# Fitting a nanobody to a DUF1990 protein

The target is a DUF1990 domain-containing protein from Chloroflexota, and the sequence used may be one domain of it. Its site is a face of beta strands bordered by loops, mixing aromatic and aliphatic side chains with polar ones.

Target sequence: MNTESEQPDDATTQDANPQPATKQPRDAAYWARYTERMTVLNVPEGATNRNVEGRRALSPLQGFGKLWQKTYKVRLEGADVSPQEVIRIWKQDFPKFWGATTMGNRFYAPIGGLTPGEVVLINADTPGGGKMSTGIMVMYADDESFTFMTPQGHPFSGWVTFSAYEAGGATVAQAQVLIRPNDPLYEVAMPLGLGRSEDKIWLRTLEALSRHFGVDAPIEMKATVVDRKLQWSQARNIWHNVILRTVVYTMWAPTRRVRELVGRRIPRYRV

Starting nanobody: DVQLVESGGGLVQPGGSLRLSCAASESSFSANQYAWYRQGPGEQRELVAVIPPGRFAAYADSVKGRFTISRDNAKNMVYLLMSNLRPEDTAVYYCNRNFDEPWGQGTQVTVSS

The two are predicted to dock like this:
Amino acid sequence: MNTESEQPDDATTQDANPQPATKQPRDAAYWARYTERMTVLNVPEGATNRNVEGRRALSPLQGFGKLWQKTYKVRLEGADVSPQEVIRIWKQDFPKFWGATTMGNRFYAPIGGLTPGEVVLINADTPGGGKMSTGIMVMYADDESFTFMTPQGHPFSGWVTFSAYEAGGATVAQAQVLIRPNDPLYEVAMPLGLGRSEDKIWLRTLEALSRHFGVDAPIEMKATVVDRKLQWSQARNIWHNVILRTVVYTMWAPTRRVRELVGRRIPRYRV
Amino acid sequence: DVQLVESGGGLVQPGGSLRLSCAASESSFSANQYAWYRQGPGEQRELVAVIPPGRFAAYADSVKGRFTISRDNAKNMVYLLMSNLRPEDTAVYYCNRNFDEPWGQGTQVTVSS
């Protein structure tokens, strides 16, 4: 199964019927250009850029595990706010709302903001003292939705789309993921807590967003297994597993330090 | 309730093209994810293409480079442009919303000389 985004067509139409053919919207400013490998243009202070630079973005159809769709919604009942305003605030202040922050993850918003093509670094501390580093790429953003995709080695292969719409006189904010666990270890980890941790991230994200608008409403969640078939051709994804690479990097830290000390210990001698 | 109505199927020679359409009767169309599935004779349904509320799309290996999924949020329409059709593309094609019920009636595509 190949994953390639279809590039958007022209965003301009000449009449009130915008679709006489099957062309997609054509405003290229809303789309990230597909690239072979991610590039982090500016590393924020304090961020570690490991396991992101040079990695490909992986679609939901290129992971190893079962394909999941999960949808998380909140009705902003009583808030006088448009879908466009919700999305503007969510994009502008995304790290403030992101539930993984409450779980020790750091989301390093890019200098240019959450705009198409930007790569975001995500760091987390590990029990072994090393930092796990991964990221996301902003694939699409407009005034009604924005989408992140994950890099090689991330626990999940796929995307999350943030959107808002009006229903029944209130604005509804939505996060919708379409993902596979990226490799066999992450697939095994799903029932052992990885799946619940992912749910917690998005539930807390929507709770924080609704709180910003002064709404205390339940978060609706629906999870569906779209495809139960494991993709064994993708088992090789394990070679980029960010957790395993962090463990290896951390285990080799004493060796790197010894090599640095030996390389710096030029024999003392007189000129 | 949502209704999904597929159309545009037919008989075509190998190498030909067809454009499938899916009309969705719902007020929240732009918030939903849509997909095309197909089911060949005696086979299980298989995912062909998917498009989220944004316009980024993903495709099955068997159709990548030949098929294009698109959507028109103003008309509540989802499209599948199929090019360079092969006999193995012969199937009933179904539009799907959010990978959930209901399914439409499907539209038959037959690729035969």
């Amino acid at each position: 199964m190949n994953t390639e985004s279809e590039q958007p067509d022209d965003a301009t139409t000449q009449d009130a019927n915008p679709q006489p053919a099957t062309k997609q919207p054509r405003d290229a400013a809303y789309w990230a250009r597909y690239t072979e490998r991610m590039t982090v243009l500016n590393v924020p202070e304090g961020a570690t850029n490991r396991n992101v630079e040079g990695r490909r973005a992986l679609s939901p159809l290129q992971g190893f595990g079962k394909l999941w769709q999960k949808t998380y919604k909140v009705r902003l009942e009583g808030a006088d706010v448009s879908p466009q305003e919700v999305i503007r605030i969510w994009k502008q202040d995304f790290p403030k709302f992101w539930g993984a922050t409450t779980m020790g993850n750091r989301f390093y918003a890019p200098i240019g903001g959450l705009t198409p093509g930007e790569v975001v670094l995500i760091n987390a501390d590990t029990p072994g003292g090393g930092k796990m580093s991964t990221g996301i790429m902003v694939m699409y953003a407009d005034d009604e939705s924005f989408t992140f995709m994950t890099p090689q080695g991330h626990p999940f292969s796929g995307w999350v789309t943030f959107s808002a719409y009006e229903a029944g006189g209130a604005t509804v904010a939505q996060a919708q993921v379409l993902i596979r666990p990226n490799d066999p270890l992450y697939e095994v980890a799903m029932p052992l807590g990885l799946g619940r941790s992912e749910d917690k991230i998005w539930l807390r994200t929507l709770e924080a967003l609704s709180r910003h608008f002064g709404v205390d409403a339940p978060i609706e969640m629906k999870a569906t297994v779209v495809d139960r078939k494991l993709q064994w051709s993708q088992a090789r994804n394990i070679w980029h597993n960010v957790i395993l690479r962090t463990v290896v990097y951390t285990m080799w830290a004493p060796t790197r330090r010894v090599r640095e000390l030996v390389g710096r210990r030029i024999p003392r001698y007189r000129v | 309730d949502v209704q999904l109505v597929e159309s545009g199927g037919g008989l075509v020679q190998p190498g030909g093209s067809l454009r499938l359409s899916c009309a969705a009767s719902e007020s929240s169309f732009s918030a939903n994810q849509y997909a095309w599935y197909r089911q060949g004779p005696g086979e299980q349904r298989e995912l062909v293409a998917v498009i989220p509320p944004g316009r980024f799309a993903a495709y099955a290996d068997s159709v990548k480079g030949r098929f294009t999924i698109s959507r028109d949020n103003a008309k509540n329409m989802v499209y599948l442009l199929m090019s360079n059709l092969r006999p193995e593309d012969t199937a009933v094609y179904y539009c799907n919303r959010n990978f959930d019920e209901p399914w439409g009636q499907g539209t038959q595509v037959t690729v035969s000389s």

Residues are numbered sequentially along each chain, without an antibody scheme. Every structure and outcome here is a prediction, unconfirmed by experiment.

At the start, the binder's CDR2 residues Val50, Pro52, Phe56 and Ala58 gather around target Trp159. In CDR1, Ala31 rests against target Tyr165. In CDR3, Phe99 meets target Gln69, Leu178 and Val226, while Asp100 forms a salt bridge with target Lys222. All edits are to the binder, and each design is built on the running best and compared with it.

## CDR2 and CDR3 across the strands

What does p.Gly54Pro/p.Ala57Lys/p.Phe99His do to the starting nanobody?

Result: Computed binding goes down sharply, and the start remains the running best. Binder Gly54 had only grazed the target, Ala57 had no steady contact, and Phe99 covered a largely nonpolar patch. Proline restricts the backbone and histidine is more polar than phenylalanine, so either might hurt, but the edited binder cannot be placed reliably enough to tell.

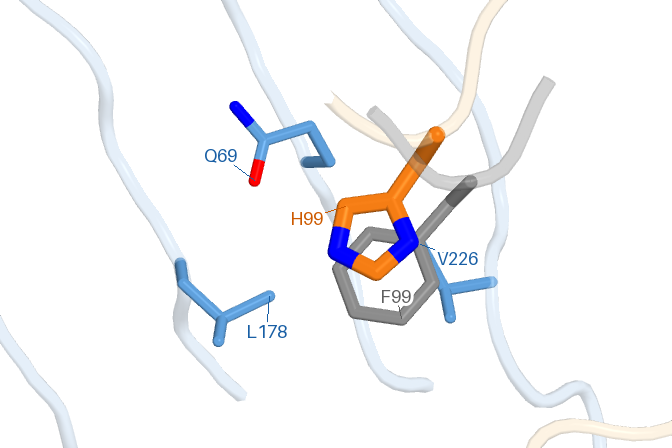
The p.Phe99His edit, with the old side chain gray, the new one orange, and target Gln69, Leu178 and Val226 blue. Here and below, any dashes link polar atoms that lie close in one sampled model; some don't hold up in repeat predictions, and the text doesn't count them.

How does p.Phe56Gly/p.Ala57Glu fare?

Result: The calculation favors it, and both edits are carried forward. Binder Phe56 lay against target Trp31, Met139, Met149 and Trp159, a patch that glycine only skims. In a shifted pose, binder Glu57 forms a salt bridge with target Arg26 and touches Trp31, while binder Tyr59 gains a backbone hydrogen bond to target Gln62. The charge pair, the lost bulk or both could be responsible.

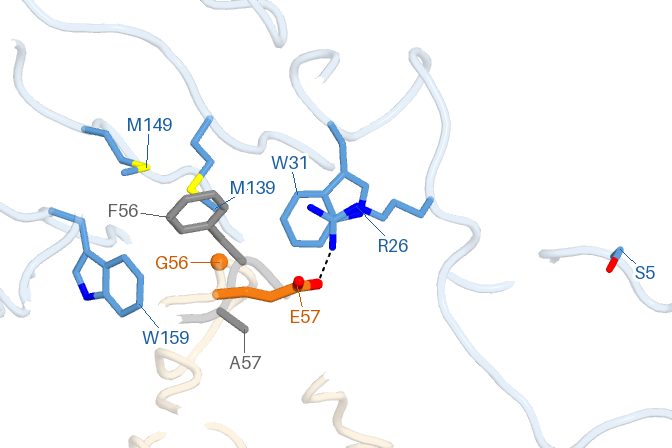
The p.Phe56Gly/p.Ala57Glu edits with target Arg26, Trp31, Met139, Met149 and Trp159.

What follows from p.Pro52Leu/p.Tyr59Gly?

Result: This design is far inferior by the score and is set aside. Binder Leu52 keeps proline's contact with target Trp159 but loses Thr161, and binder Gly59 no longer hydrogen bonds to target Gln62. The pose shifts, perhaps because both replacements loosen the backbone.

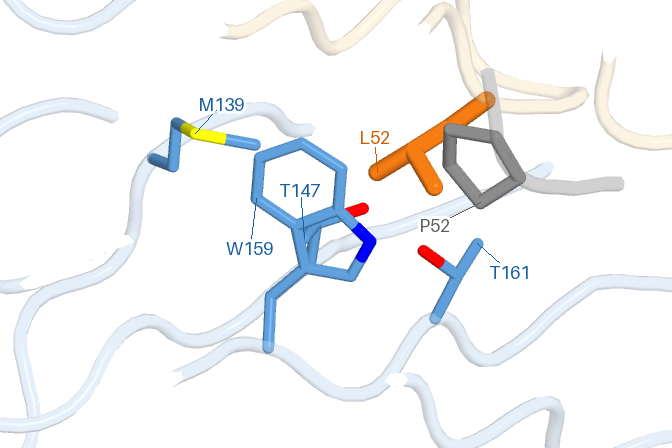
The p.Pro52Leu edit near target Trp159 and Thr161.

And p.Arg55Gly on its own?

Result: Computed binding goes up, giving a new running best. Binder position 55 gives up its packing against target Trp31 and Tyr140 but keeps its backbone hydrogen bond to target Thr147 as the pose adjusts. Losing contacts can evidently help, possibly because glycine lets the loop settle more comfortably.

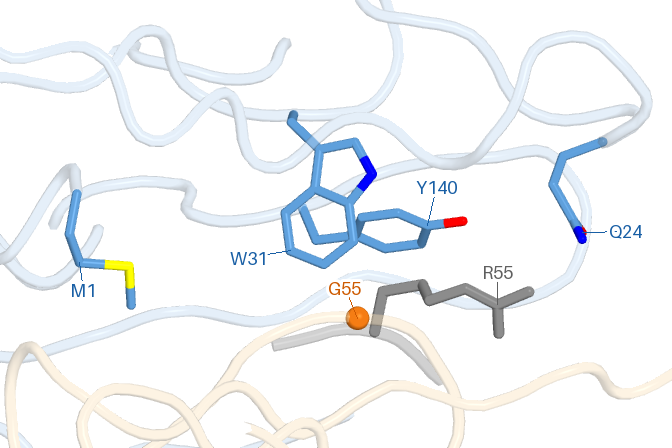
The p.Arg55Gly edit beside target Trp31 and Tyr140.

Where does p.Pro53Glu/p.Gly56Ser/p.Asp100Arg lead?

Result: A weaker binder is expected, so the edits are dropped. Binder Glu53 adds hydrogen bonds to target Ser163, Gln174 and Gln176, and binder Ser56 meets target Trp159. Binder Arg100 also makes hydrogen bonds, but replaces the salt bridge to target Lys222 with a close pairing of positive charges. That repulsion may outweigh the new bonds, although no edit is tested alone.

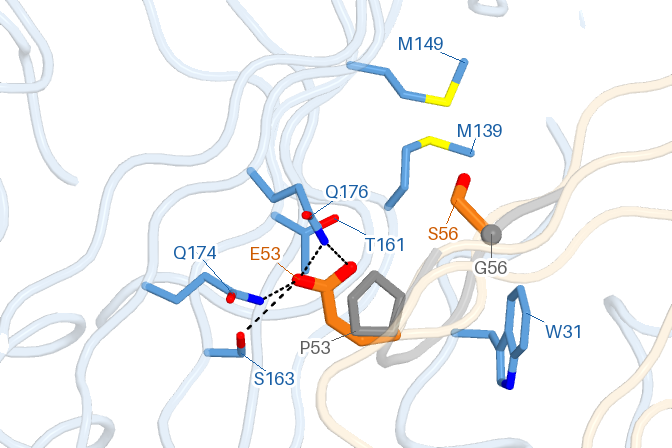
The p.Pro53Glu/p.Gly56Ser edits with target Trp31, Ser163, Gln174 and Gln176.

## The rim of the site

What happens with p.Ser28Asn/p.Ile51Thr/p.Asp100Glu?

Result: The design is superior by the score, and all three edits join the running best. Binder positions 28 and 51 had no steady contacts; now Asn28 lies against target Tyr165 and Thr51 brushes target Trp159. Binder Glu100 preserves the salt bridge to target Lys222 with a longer side chain.

As the pose shifts, a backbone hydrogen bond from binder Gly54 to target Tyr140 replaces the one from binder Gly55 to target Thr147, and the binder's framework Thr68 reaches target Arg26. The credit belongs to the edits as a group.

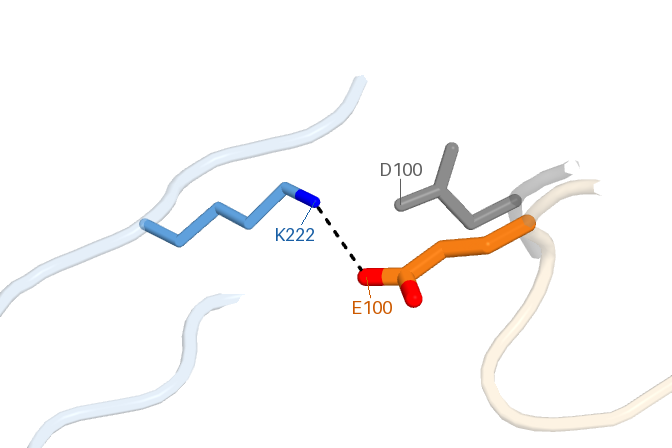
The p.Asp100Glu edit opposite target Lys222.

How does the calculation treat p.Ser28Asn's position and CDR2 in p.Asn28His/p.Pro53Arg/p.Gly55Ala?

Result: It strongly disfavors the design, and the running best stands. Binder Arg53 gains a salt bridge to target Glu144, and binder Ala55 contacts target Trp31, but binder His28 scarcely reaches target Tyr165. The binder moves, losing its Gly54 hydrogen bond and the contacts of Glu57 and Thr68 with target Arg26. The new charge pair seems a poor exchange for these.

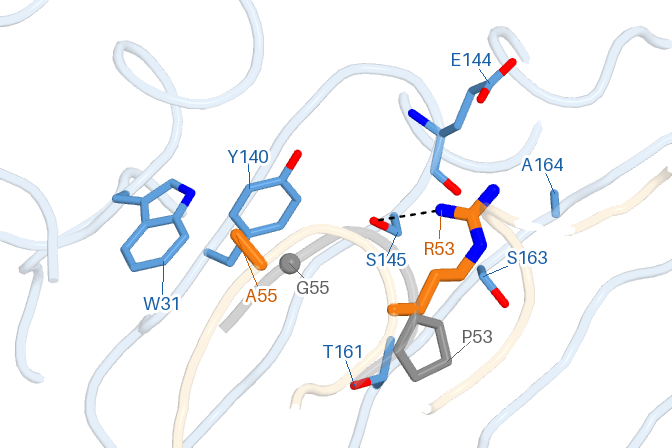
The p.Pro53Arg/p.Gly55Ala edits with target Trp31, Tyr140, Glu144 and Ser145.

## Around target Trp31 and Trp159

What is the effect of p.Ala58Glu?

Result: Computed binding falls steeply, so alanine stays. Its methyl group fitted against target Pro60 and Trp159. Glutamate instead meets target Ser59, Leu61 and Trp159, and the displaced binder loses its Glu57 salt bridge and Gly54 hydrogen bond. This mostly nonpolar spot probably has little tolerance for a longer, charged side chain.

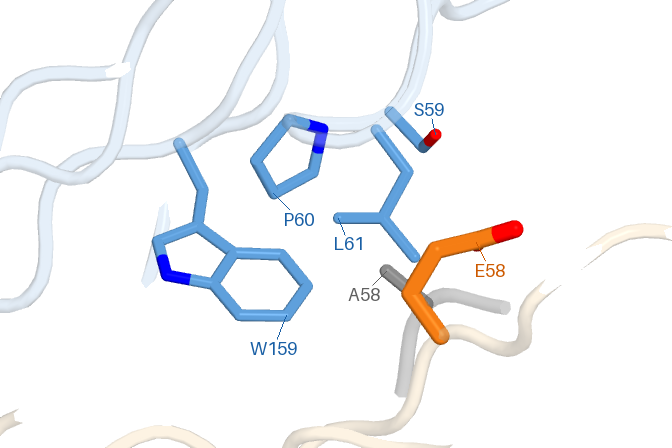
The p.Ala58Glu edit among target Ser59, Pro60, Leu61 and Trp159.

Which way does p.Gly55Thr move things?

Result: Computed binding goes down, and glycine is retained. Threonine presses against target Trp31 and Tyr140, which glycine only brushed, but the binder's Gly54 hydrogen bond and Thr68 contact disappear. Glycine has now outperformed both arginine and threonine in single edits, suggesting that small size or backbone freedom matters more here than packing.

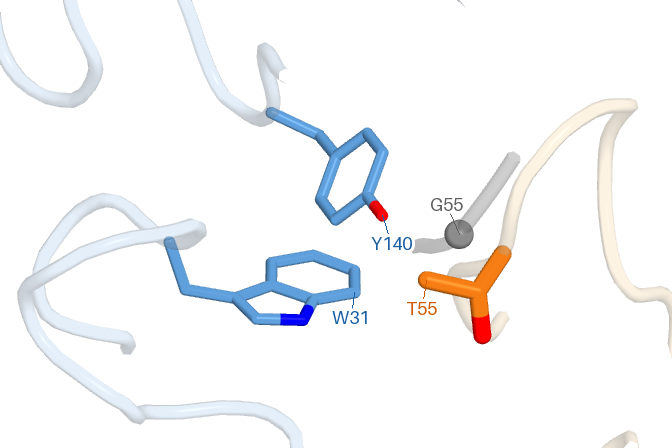
The p.Gly55Thr edit next to target Trp31 and Tyr140.

What about p.Gly56Phe/p.Glu57Ala/p.Glu100Asn?

Result: This is expected to be a much weaker binder and is not kept. The restored binder Phe56 nestles against target Trp31, Met139, Trp159 and their neighbors. However, neutral Ala57 and Asn100 cannot form the salt bridges to target Arg26 and Lys222, and the pose shifts. Broad hydrophobic contact apparently fails to compensate.

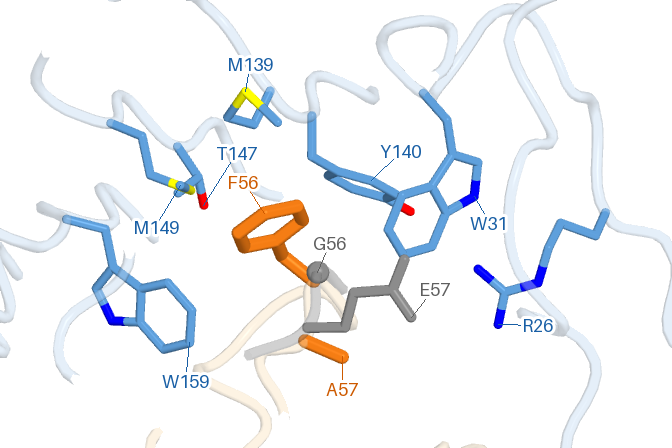
The p.Gly56Phe/p.Glu57Ala edits with target Arg26, Trp31, Met139 and Trp159.

How does p.Gly56Leu/p.Phe99Ile compare?

Result: By the score it is far inferior, leaving the running best unchanged. Binder Leu56 fills space beside target Trp31 and Trp159, while binder Ile99 keeps target Val226 but loses Leu178. The binder's Gly54 hydrogen bond goes too. Added bulk at 56 or the missing ring at 99 could explain the loss.

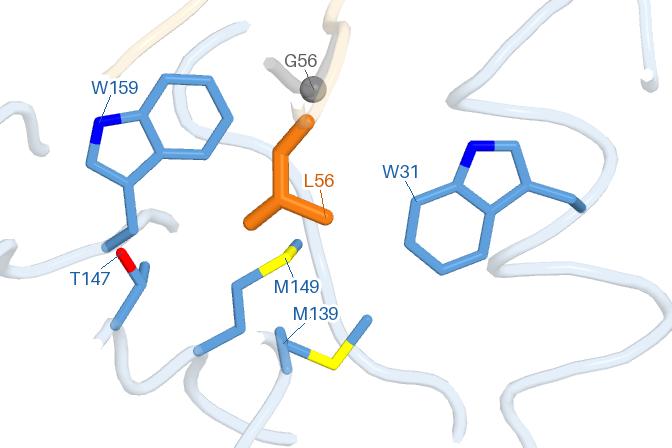
The p.Gly56Leu edit amid target Trp31, Met139, Thr147 and Trp159.

What comes of p.Val50Gly/p.Pro52Leu?

Result: The pair is heavily disfavored by the calculation and discarded. Binder Val50 had spanned target Leu61, Trp159 and Leu178, with binder Pro52 also against that tryptophan. No dependable pose emerges to explain the outcome, though stripping nonpolar contact from this central patch is a plausible cause.

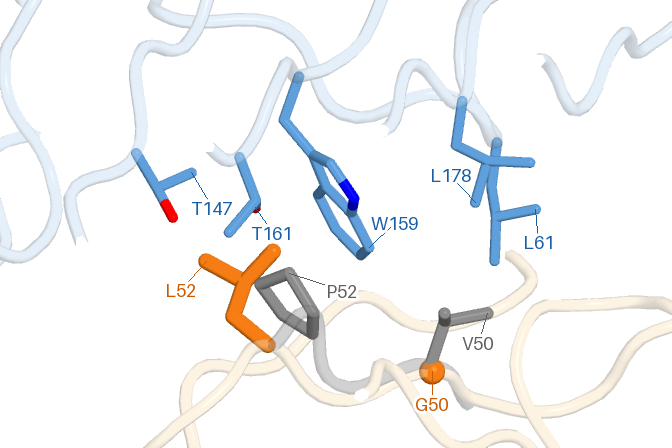
The p.Val50Gly/p.Pro52Leu edits with target Leu61, Trp159, Thr161 and Leu178.

## Around target Thr161

What does p.Pro53Leu/p.Gly54Met/p.Gly56Leu bring?

Result: Computed binding drops a long way, and none of the edits is kept. Binder Leu53 retains target Thr161 and adds Tyr140 and Ser145, while binder Leu56 meets target Thr147 and Trp159. Binder Met54 leans on target Arg26 and lacks glycine's hydrogen bond to target Tyr140. The enlarged loop may no longer fit its earlier position.

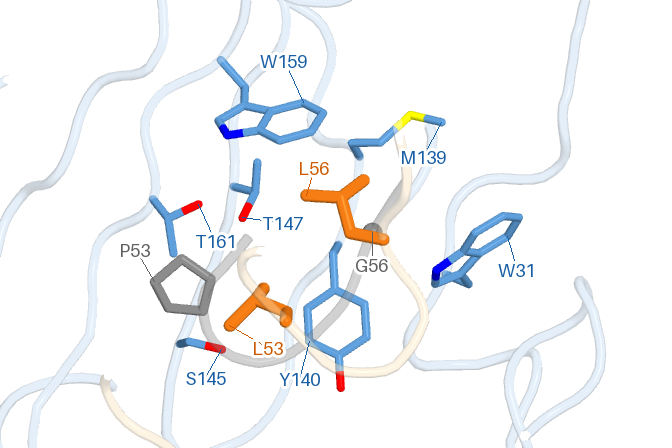
The p.Pro53Leu/p.Gly56Leu edits with target Tyr140, Ser145, Thr147, Trp159 and Thr161.

How does p.Ala31Phe/p.Pro53Glu/p.Glu57Lys turn out?

Result: A far weaker binder is expected, so the running best holds. Binder Phe31 still touches target Tyr165 but loses alanine's backbone hydrogen bond to target Gln174, which now bonds to binder Glu53. Binder Lys57 rests on target Trp31 and cannot form a salt bridge with the positive Arg26 nearby. The charge reversal is a likely contributor, though it is not isolated.

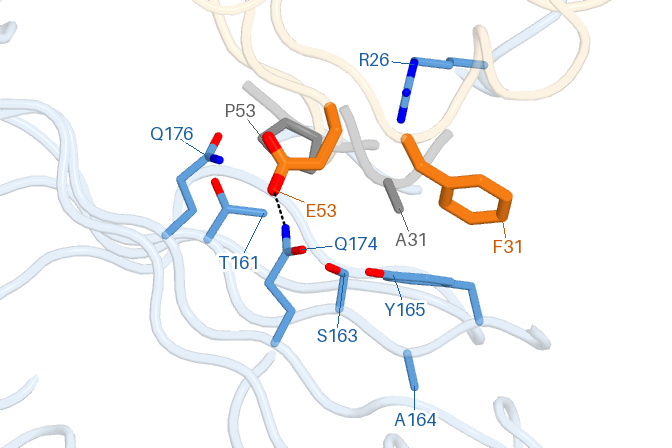
The p.Ala31Phe/p.Pro53Glu edits with target Arg26, Thr161, Tyr165 and Gln174.

## The whole interface

The best design overall carries p.Ser28Asn/p.Ile51Thr/p.Arg55Gly/p.Phe56Gly/p.Ala57Glu/p.Asp100Glu. It is expected to be a much stronger binder than the start, and its interface is confidently predicted.

Final nanobody: DVQLVESGGGLVQPGGSLRLSCAASESNFSANQYAWYRQGPGEQRELVAVTPPGGGEAYADSVKGRFTISRDNAKNMVYLLMSNLRPEDTAVYYCNRNFEEPWGQGTQVTVSS

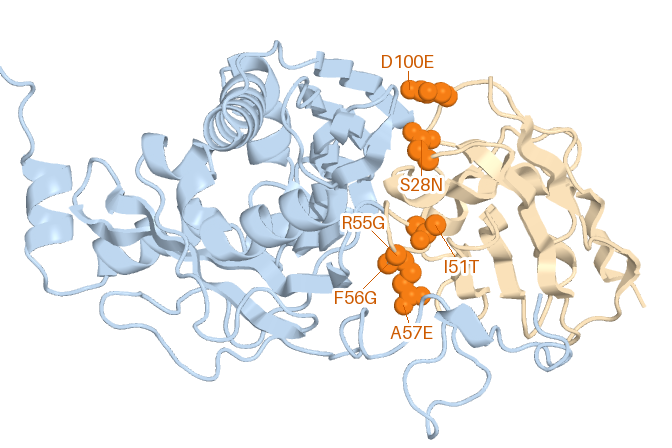
The final complex, with the target pale blue, the binder pale orange, and side chains that differ from the start as orange spheres.

The predictions favor a compact nonpolar center, with binder Val50, Pro52 and Ala58 around target Trp159, binder Pro53 on target Thr161, and binder Phe99 over target Leu178 and Val226. Acidic side chains at binder positions 57 and 100 flank it, pairing with target Arg26 and Lys222. Binder Asn28 and Ala31 cover target Tyr165, and binder Gln33 hydrogen bonds to target Gln69 and Trp159.

They also favor glycines at binder positions 54 to 56, with direct evidence at 55 and support only from combined edits at its neighbors. The changes they suggest avoiding are bulk in that stretch, glutamate at 58 and, less certainly, replacing the CDR2 prolines or removing either acidic charge. In these models, extra contacts in CDR2 seldom pay when they displace those the binder already makes.